Side-chain swaps in a nanobody directed at a Triparma glutaredoxin domain-containing protein

The target was a glutaredoxin domain-containing protein from Triparma, and the sequence used may be a single domain of it. The modelled site brought together strand residues, neighbouring loops and a helix near the C terminus, mixing hydrophobic side chains with glutamates. The binder was a nanobody (VHH) of 115 residues. All structures and effects on binding described here were computed, and are plausible estimates rather than measurements.

Target sequence: MSSRTNRILLLVSENGGSTSAQQGNTRRCTDLLAAKKVCYTTVDGADVSQKSVRDRLFGISGVRGNYPQMFVMVEGSMEKVEFLGSWEKIEEMNELNDLPEEVLTKNPELVTLDMVFNECESTEK

Starting design: QLQLVESGGGLVQAGGSMRLSCAASRNIEFYQMGWHRQAPGKQRELVAKILGTIAIYADSVKGRFTISRDNTKNTVYLQMNSLKVEDTAVYYCAAYDYVKGEFYWGQGTQVTVSS

Co-folded model of the target and the binder:
């Protein structure tokens, strides 16, 4: 049995409501998820049919109009959704992956992106 | 100051289970909570931590240990299954305050796994 039961939820905007820079950051984010072989689900903030989910996610993050936003569905559940960050935070967490193991051991409060992703469903079998 | 008191440790046979509890003196909802352990002659190491509801585990315990929290009781738990002799250690509850940049530690509870 896999112990990786969490799932990444990515709030994006495909048509309007995001800048060119935000669209670029969204592509960087999906490229990162693909490179790390992490399964994810998208919510399109510009899709009228997804408005209620989008509004709930904005409520969770407290951030509006800044795309992309990454969330963790704990155990794959929409009832247990945690905000992980906007792209700037995700990029910072990704950079922490490069810290030496000794530094991470001495600073146990640090959370690297890989620590979170290693608890998430993988595209690998 | 936030105070943490561990309980539930003791002697257990290899392959057995044990549940540790950590009682906090105040609301723990917004702390990064965790369990660490220190075996004789070794450095203290992370066992598990929980960010809101996101649980993160050390590789050596993944699949055997489960961290959980009950914010209504200001309590964090560590369920330990399939225990091994190498799990023998003093287990410490930890809370990290993001605003102050400080850790708070419990006094520890001994877990001894006999073969």
């Amino acid at each position: 049995m896999s112990s990786r039961t969490n799932r990444i939820l990515l709030l994006v905007s495909e048509n309007g409501g995001s800048t060119s820079a935000q669209q670029g950051n969204t592509r960087r984010c999906t490229d990162l998820l693909a490179a790390k072989k992490v399964c994810y689900t998208t919510v399109d903030g510009a899709d009228v049919s997804q408005k209620s989910v989008r509004d709930r996610l904005f409520g969770i993050s407290g951030v509006r109009g800044n795309y992309p936003q990454m969330f963790v569905m704990v155990e794959g559940s929409m009832e247990k959704v945690e905000f992980l960050g906007s792209w700037e935070k995700i990029e910072e967490m990704n950079e922490l992956n490069d810290l030496p193991e000794e530094v991470l051991t001495k600073n146990p409060e640090l959370v690297t992106l890989d620590m979170v992703f290693n608890e998430c469903e993988s595209t690998e079998k | 100051q936030l105070q943490l008191v561990e309980s539930g440790g003791g002697l257990v046979q290899a392959g057995g289970s044990m549940r540790l509890s950590c009682a906090a003196s105040r609301n723990i909802e917004f702390y990064q909570m965790g369990w660490h352990r220190q075996a004789p002659g070794k450095q203290r190491e992370l066992v598990a931590k929980i960010l809101g509801t996101i649980a993160i585990y050390a590789d050596s315990v993944k699949g055997r240990f489960t961290i959980s929290r009950d914010n209504t009781k200001n309590t964090v738990y560590l369920q330990m299954n399939s225990l091994k002799v190498e799990d023998t250690a003093v287990y410490y509850c930890a809370a990290y305050d993001y605003v102050k940049g400080e850790f708070y530690w419990g006094q520890g509870t001994q877990v001894t796994v006999s073969s």

Residues are numbered sequentially along each chain, not by an antibody scheme. In the starting model, the binder's CDR2 spanned the site: T53 and I54 met the target's strands, K49 and L51 its P108–V111 loop, and I56 and Y57 its helix. The same loop was met by binder residues Q32 in CDR1, H36 in the framework, and Y96 and F103 in CDR3. Framework K62 rested on target S3 and formed a salt bridge with target E119. Each design was made from the best one so far, the incumbent, and compared with it.

1. The swap I54->V shortened a CDR2 side chain that lay against target V72 and E82. It seemed to hurt predicted binding badly, and the starting design remained the incumbent. The variant could not be placed reliably on the target. Valine has one carbon fewer, so isoleucine's extra reach towards the strands may have mattered.

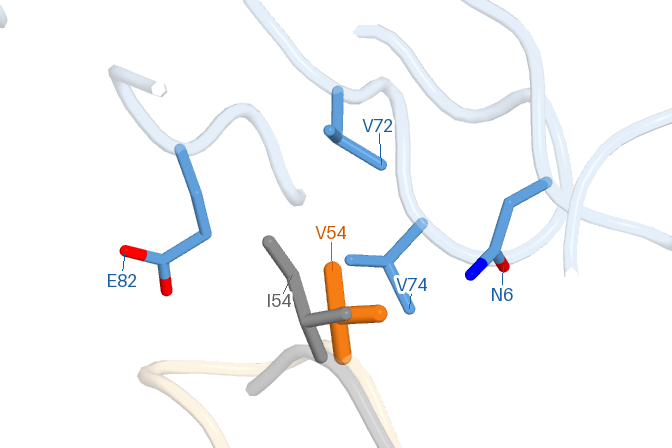
I54->V laid onto the earlier pose near target V72, V74 and E82, with the old side chain gray, the new one orange and target residues blue. Throughout, dashed lines are the polar contacts of just the one model drawn; the text goes by what most predictions agree on, which may be fewer bonds.

2. G52->Y/Y96->H changed a CDR2 glycine that grazed target E82 and a CDR3 tyrosine that rested on target E109. Under these swaps, the interface was predicted to become much weaker. No dependable pose emerged. Crowding at position 52 or loss of the larger ring at 96 could have been responsible, but the two were not separated.

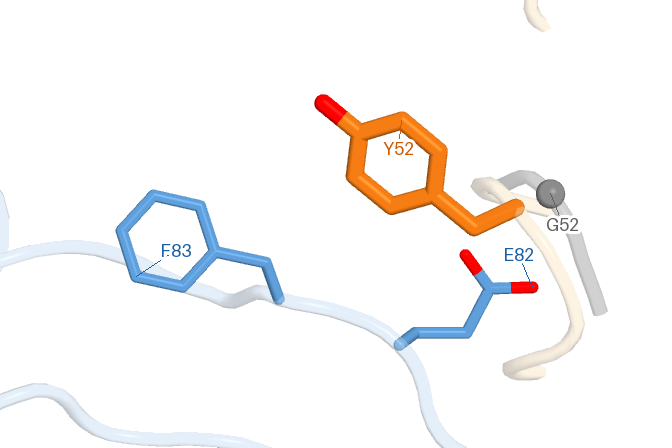
G52->Y laid onto the earlier pose, beside target E82 and F83.

3. T53->S removed a methyl group from a CDR2 residue that hydrogen-bonded to target E82 through both backbone and side chain. When it was introduced, predicted binding improved, and this design became the incumbent. S53 preserved that bonding and also settled against target V74 and E82, perhaps because the smaller residue could approach more closely.

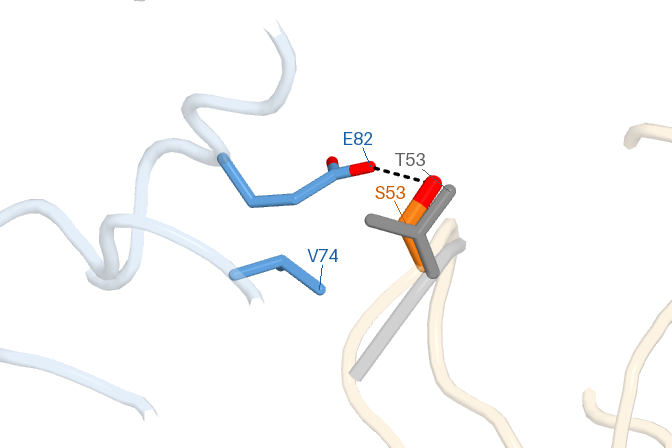
T53->S with target V74 and E82.

4. L51->V/Y96->N shortened a CDR2 leucine lying on target V111 and the CDR3 tyrosine lying on target E109. These swaps greatly weakened modelled binding and were dropped. Both new residues only brushed their partners, while framework K62 and T66 gained contact with target S3 and M1, respectively. Looser packing on the target loop was the likely cause, though neither swap could be blamed alone.

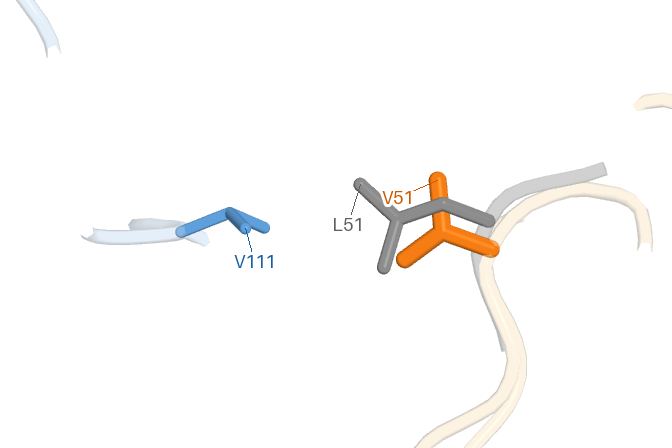
L51->V with target V111.

5. I56->F put an aromatic ring in place of the CDR2 isoleucine that sat against target M115. It seemed to hurt predicted binding and was not kept. F56 reached target V111, M115 and V116, and binder K62 gained contact with target S3. However, binder L51 lost target V111, and binder Y57 lost its backbone hydrogen bond to target E119. The ring apparently made room for itself at its neighbours' expense.

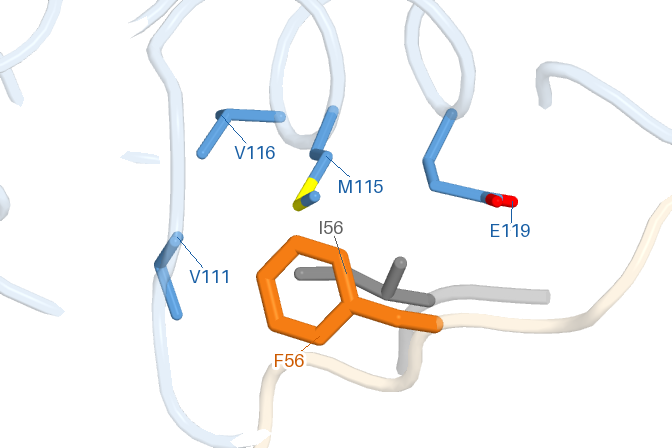
I56->F with target V111, M115, V116 and E119.

6. I56->V trimmed the same side chain beside target M115. Under this swap, the interface was expected to become far weaker. The binder's position was too uncertain to assign contacts. Together with the phenylalanine result, this suggested that the site favored a side chain of isoleucine's size.

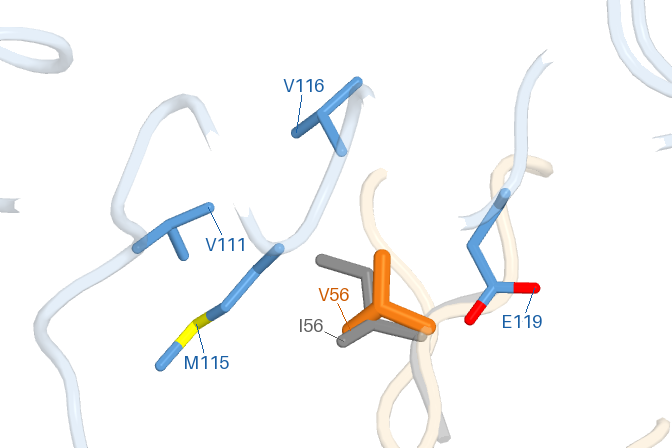
I56->V with target V111, M115, V116 and E119.

7. G52->N/I56->V altered two CDR2 residues, one skimming target E82 and the other touching target M115. When the pair entered the incumbent, computed binding was sharply weakened, and no reliable pose was found. Because I56->V had been very damaging alone, little could be inferred about the asparagine.

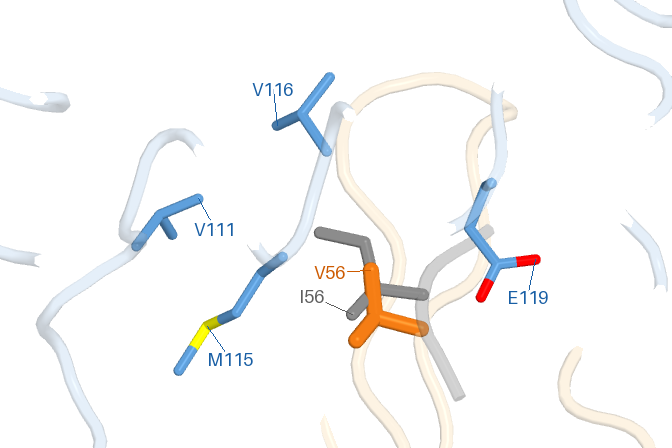
The I56->V swap beside target V111, M115, V116 and E119.

8. Q32->I/I56->V combined the valine near target M115 with a swap in CDR1, where glutamine had touched target E109 and hydrogen-bonded to its backbone. The pair severely weakened predicted binding. The complex was again uncertain, and the valine could have accounted for the loss, leaving the effect of I32 unknown.

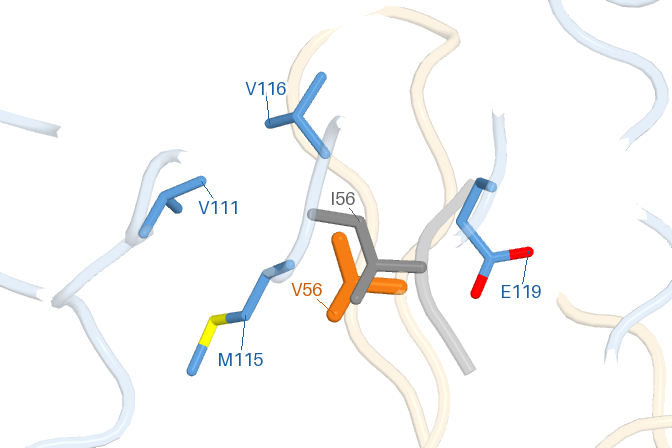
I56->V shown against target V111, M115, V116 and E119.

9. K100->L replaced a CDR3 lysine that had no lasting contact with the target. It seemed not to matter for predicted binding, and the incumbent stood. Leucine made no persistent contact either, so exchanging a charge for a hydrophobic group here probably left the interface undisturbed.

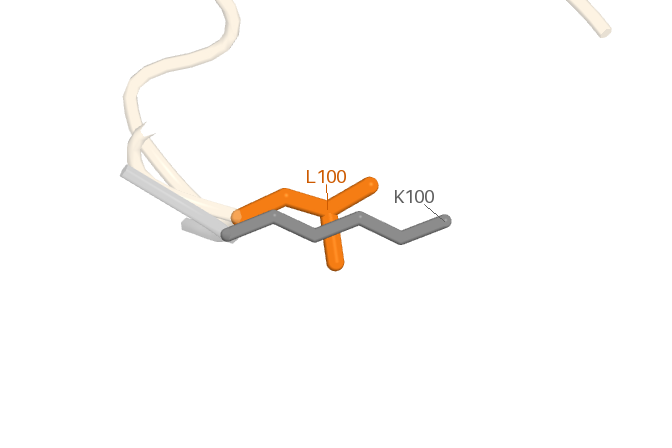
K100->L, with no target residue near enough to be drawn.

10. Y57->D/Y96->D replaced a CDR2 tyrosine whose backbone bonded to target E119 and the CDR3 tyrosine against target E109. Under these swaps, the modelled interface became much weaker, with no trustworthy pose. Each swap removed a ring and put a negative charge near a glutamate, so repulsion or lost packing at either position was plausible.

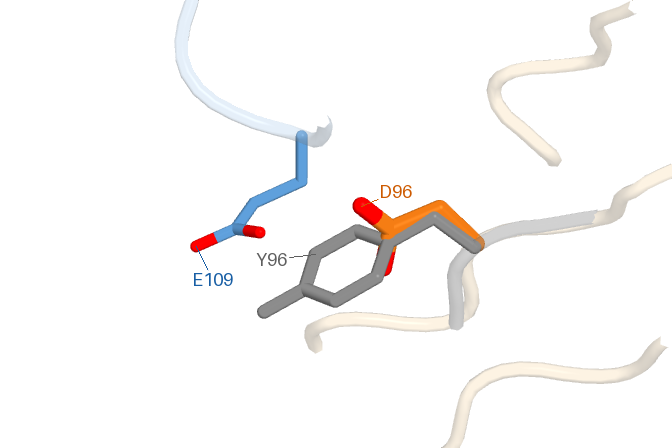
Y96->D laid onto the earlier pose, beside target E109.

11. I56->V/K100->A shortened both the isoleucine on target M115 and the CDR3 lysine that lacked a steady partner. When both were introduced, predicted binding fell steeply. This time V56 could be placed, touching target M115 and E119, while A100 stayed unengaged. These contacts did not explain the loss, although it matched the result for I56->V alone.

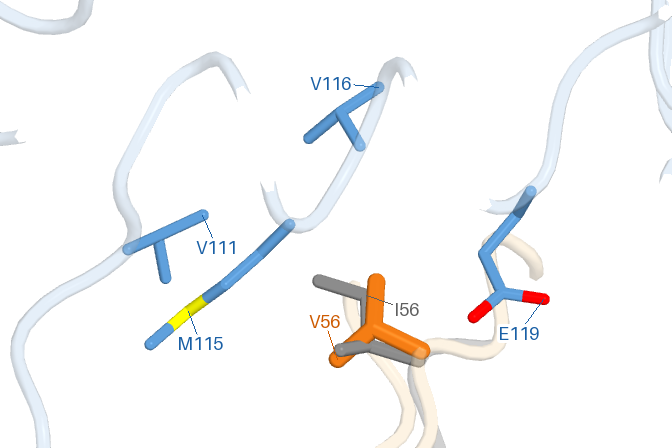
I56->V and nearby target residues V111, M115, V116 and E119.

12. K49->F replaced the CDR2 lysine that hydrogen-bonded to the backbone of target P108 and L110. This swap greatly weakened computed binding and left the binder without a well-defined placement. Lysine's amino group can donate hydrogen bonds to backbone carbonyls, whereas a phenyl ring cannot, so an anchor on the loop was probably lost.

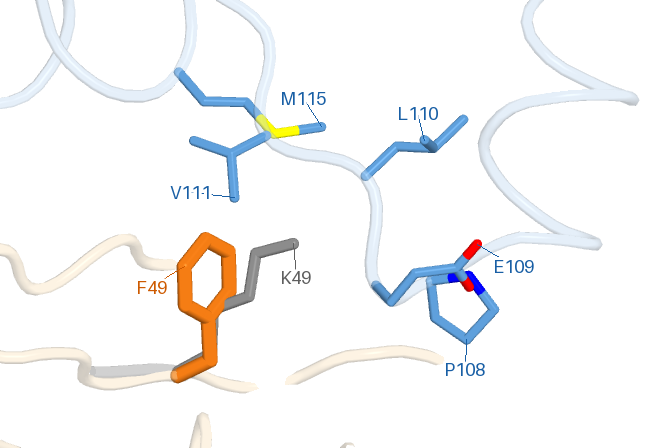
K49->F laid onto the earlier pose, near target P108, E109, L110 and V111.

13. F103->Y added a hydroxyl to the CDR3 ring that lay across target P108 and E109. It seemed to hurt predicted binding severely. Y103 retained both partners and even gained a hydrogen bond to the backbone of target E109, so the contacts offered no explanation. One possibility was that stripping water from the hydroxyl cost more than the bond returned.

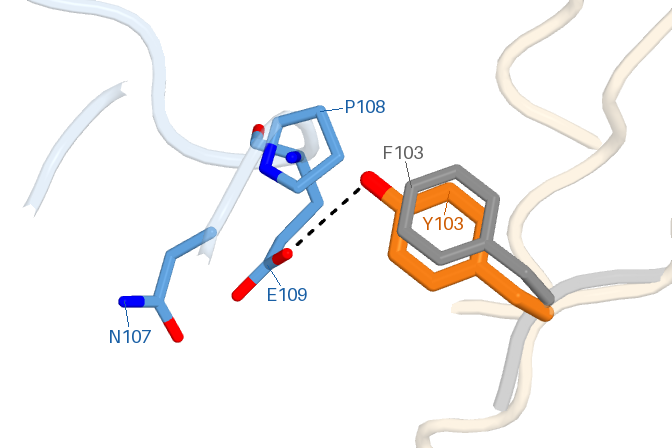
F103->Y with target N107, P108 and E109.

14. Q32->L/G101->E changed the CDR1 glutamine that touched target E109 and bonded to its backbone, along with a CDR3 glycine that had no stable contact. Under these swaps, the interface was predicted to become stronger, and both joined S53 in the incumbent. L32 lost the hydrogen bond but still leaned on target E109, and E101 found no regular partner. Leucine may have suited the nonpolar stem of E109, or E101 may have influenced the shape of CDR3; neither effect was isolated.

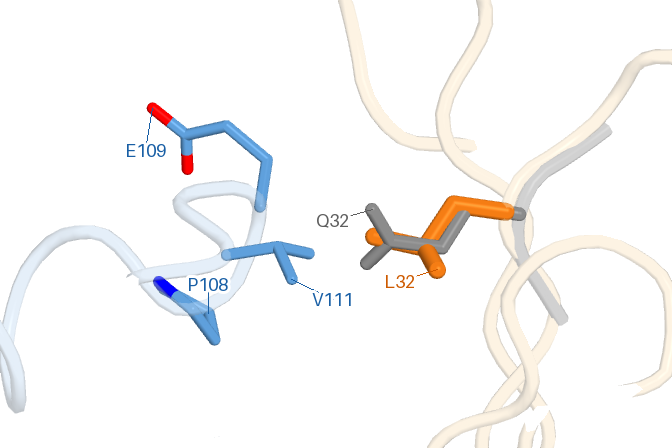
Q32->L with target P108, E109 and V111.

15. S53->R/Y57->H replaced the CDR2 serine that touched and hydrogen-bonded to target E82, and the tyrosine whose backbone bonded to target E119. When they were introduced, modelled binding improved, and both were carried forward. R53 lay along target K80 and E82, exchanging serine's hydrogen bonds for a salt bridge with E82. H57 kept the backbone bond to target E119 and added one from its side chain. Both looked well matched to these acidic partners, but the credit could not be divided.

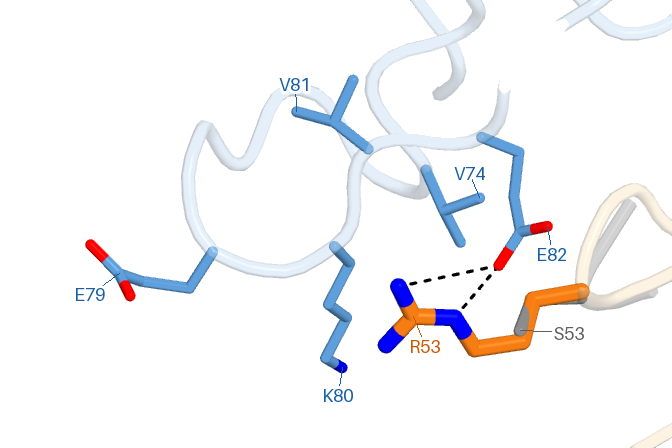
S53->R with target V74, E79, K80, V81 and E82.

16. I56->V was applied to the new incumbent, in which the isoleucine contacted target V111 and M115. The swap greatly weakened predicted binding. V56 held on to M115 but lost V111, and a new contact between binder I54 and target V116 did not compensate. Valine again appeared too short for this position.

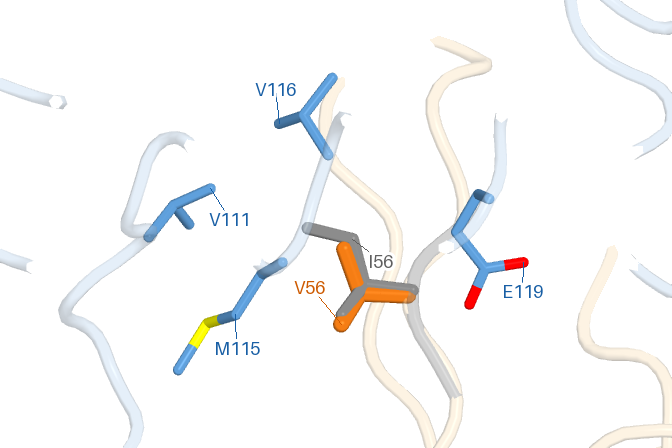
I56->V alongside target V111, M115, V116 and E119.

17. L32->P/R53->S changed the CDR1 leucine on target E109 and the CDR2 arginine that touched target K80 and paired with E82. Together they seemed to hurt computed binding badly, and the incumbent was retained. P32 had no consistent target contact, while S53 recovered its earlier bonds to E82 in place of the salt bridge. Either loss could have contributed, as could distortion of CDR1 by proline.

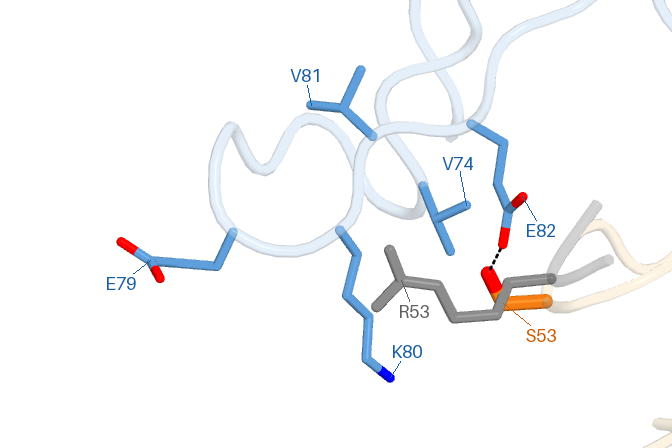
R53->S with target V74, E79, K80, V81 and E82.

The best overall was design 15, which differed from the start by Q32->L/T53->R/Y57->H/G101->E. It was predicted to bind far better than the starting design, and its interface was modelled with confidence.

Final design: QLQLVESGGGLVQAGGSMRLSCAASRNIEFYLMGWHRQAPGKQRELVAKILGRIAIHADSVKGRFTISRDNTKNTVYLQMNSLKVEDTAVYYCAAYDYVKEEFYWGQGTQVTVSS

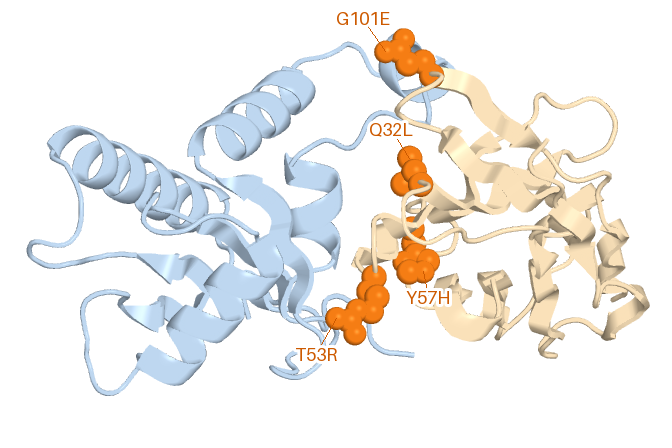
The whole final complex, with the target pale blue, the binder pale orange and side chains that differ from the start as orange spheres.

The predictions favored a binder that engaged the target's loop, strands and helix together. At the P108–V111 loop, they favored a hydrogen-bond donor, lysine, at binder position 49 and a ring without a hydroxyl at 103. Binder L32, H36, L51 and Y96 completed that packing, although none was tested alone. Hydrophobic fit in CDR2 appeared exacting, with isoleucine preferred at 54, against target V72 and E82, and at 56, against target V111 and M115. The target's E82 and E119 were best served by positive or hydrogen-bonding partners: binder R53 and H57, favored as a pair, and the unvaried K62. Position 100 tolerated leucine without benefit.

The predictions argued against valine at binder position 54 or 56, phenylalanine at 49 or 56, and tyrosine at 103, even where a swap added contacts. On the weaker evidence of paired swaps, they also disfavored bulk at 52, smaller side chains at 51 and 96, proline at 32, and aspartates facing the target's glutamates.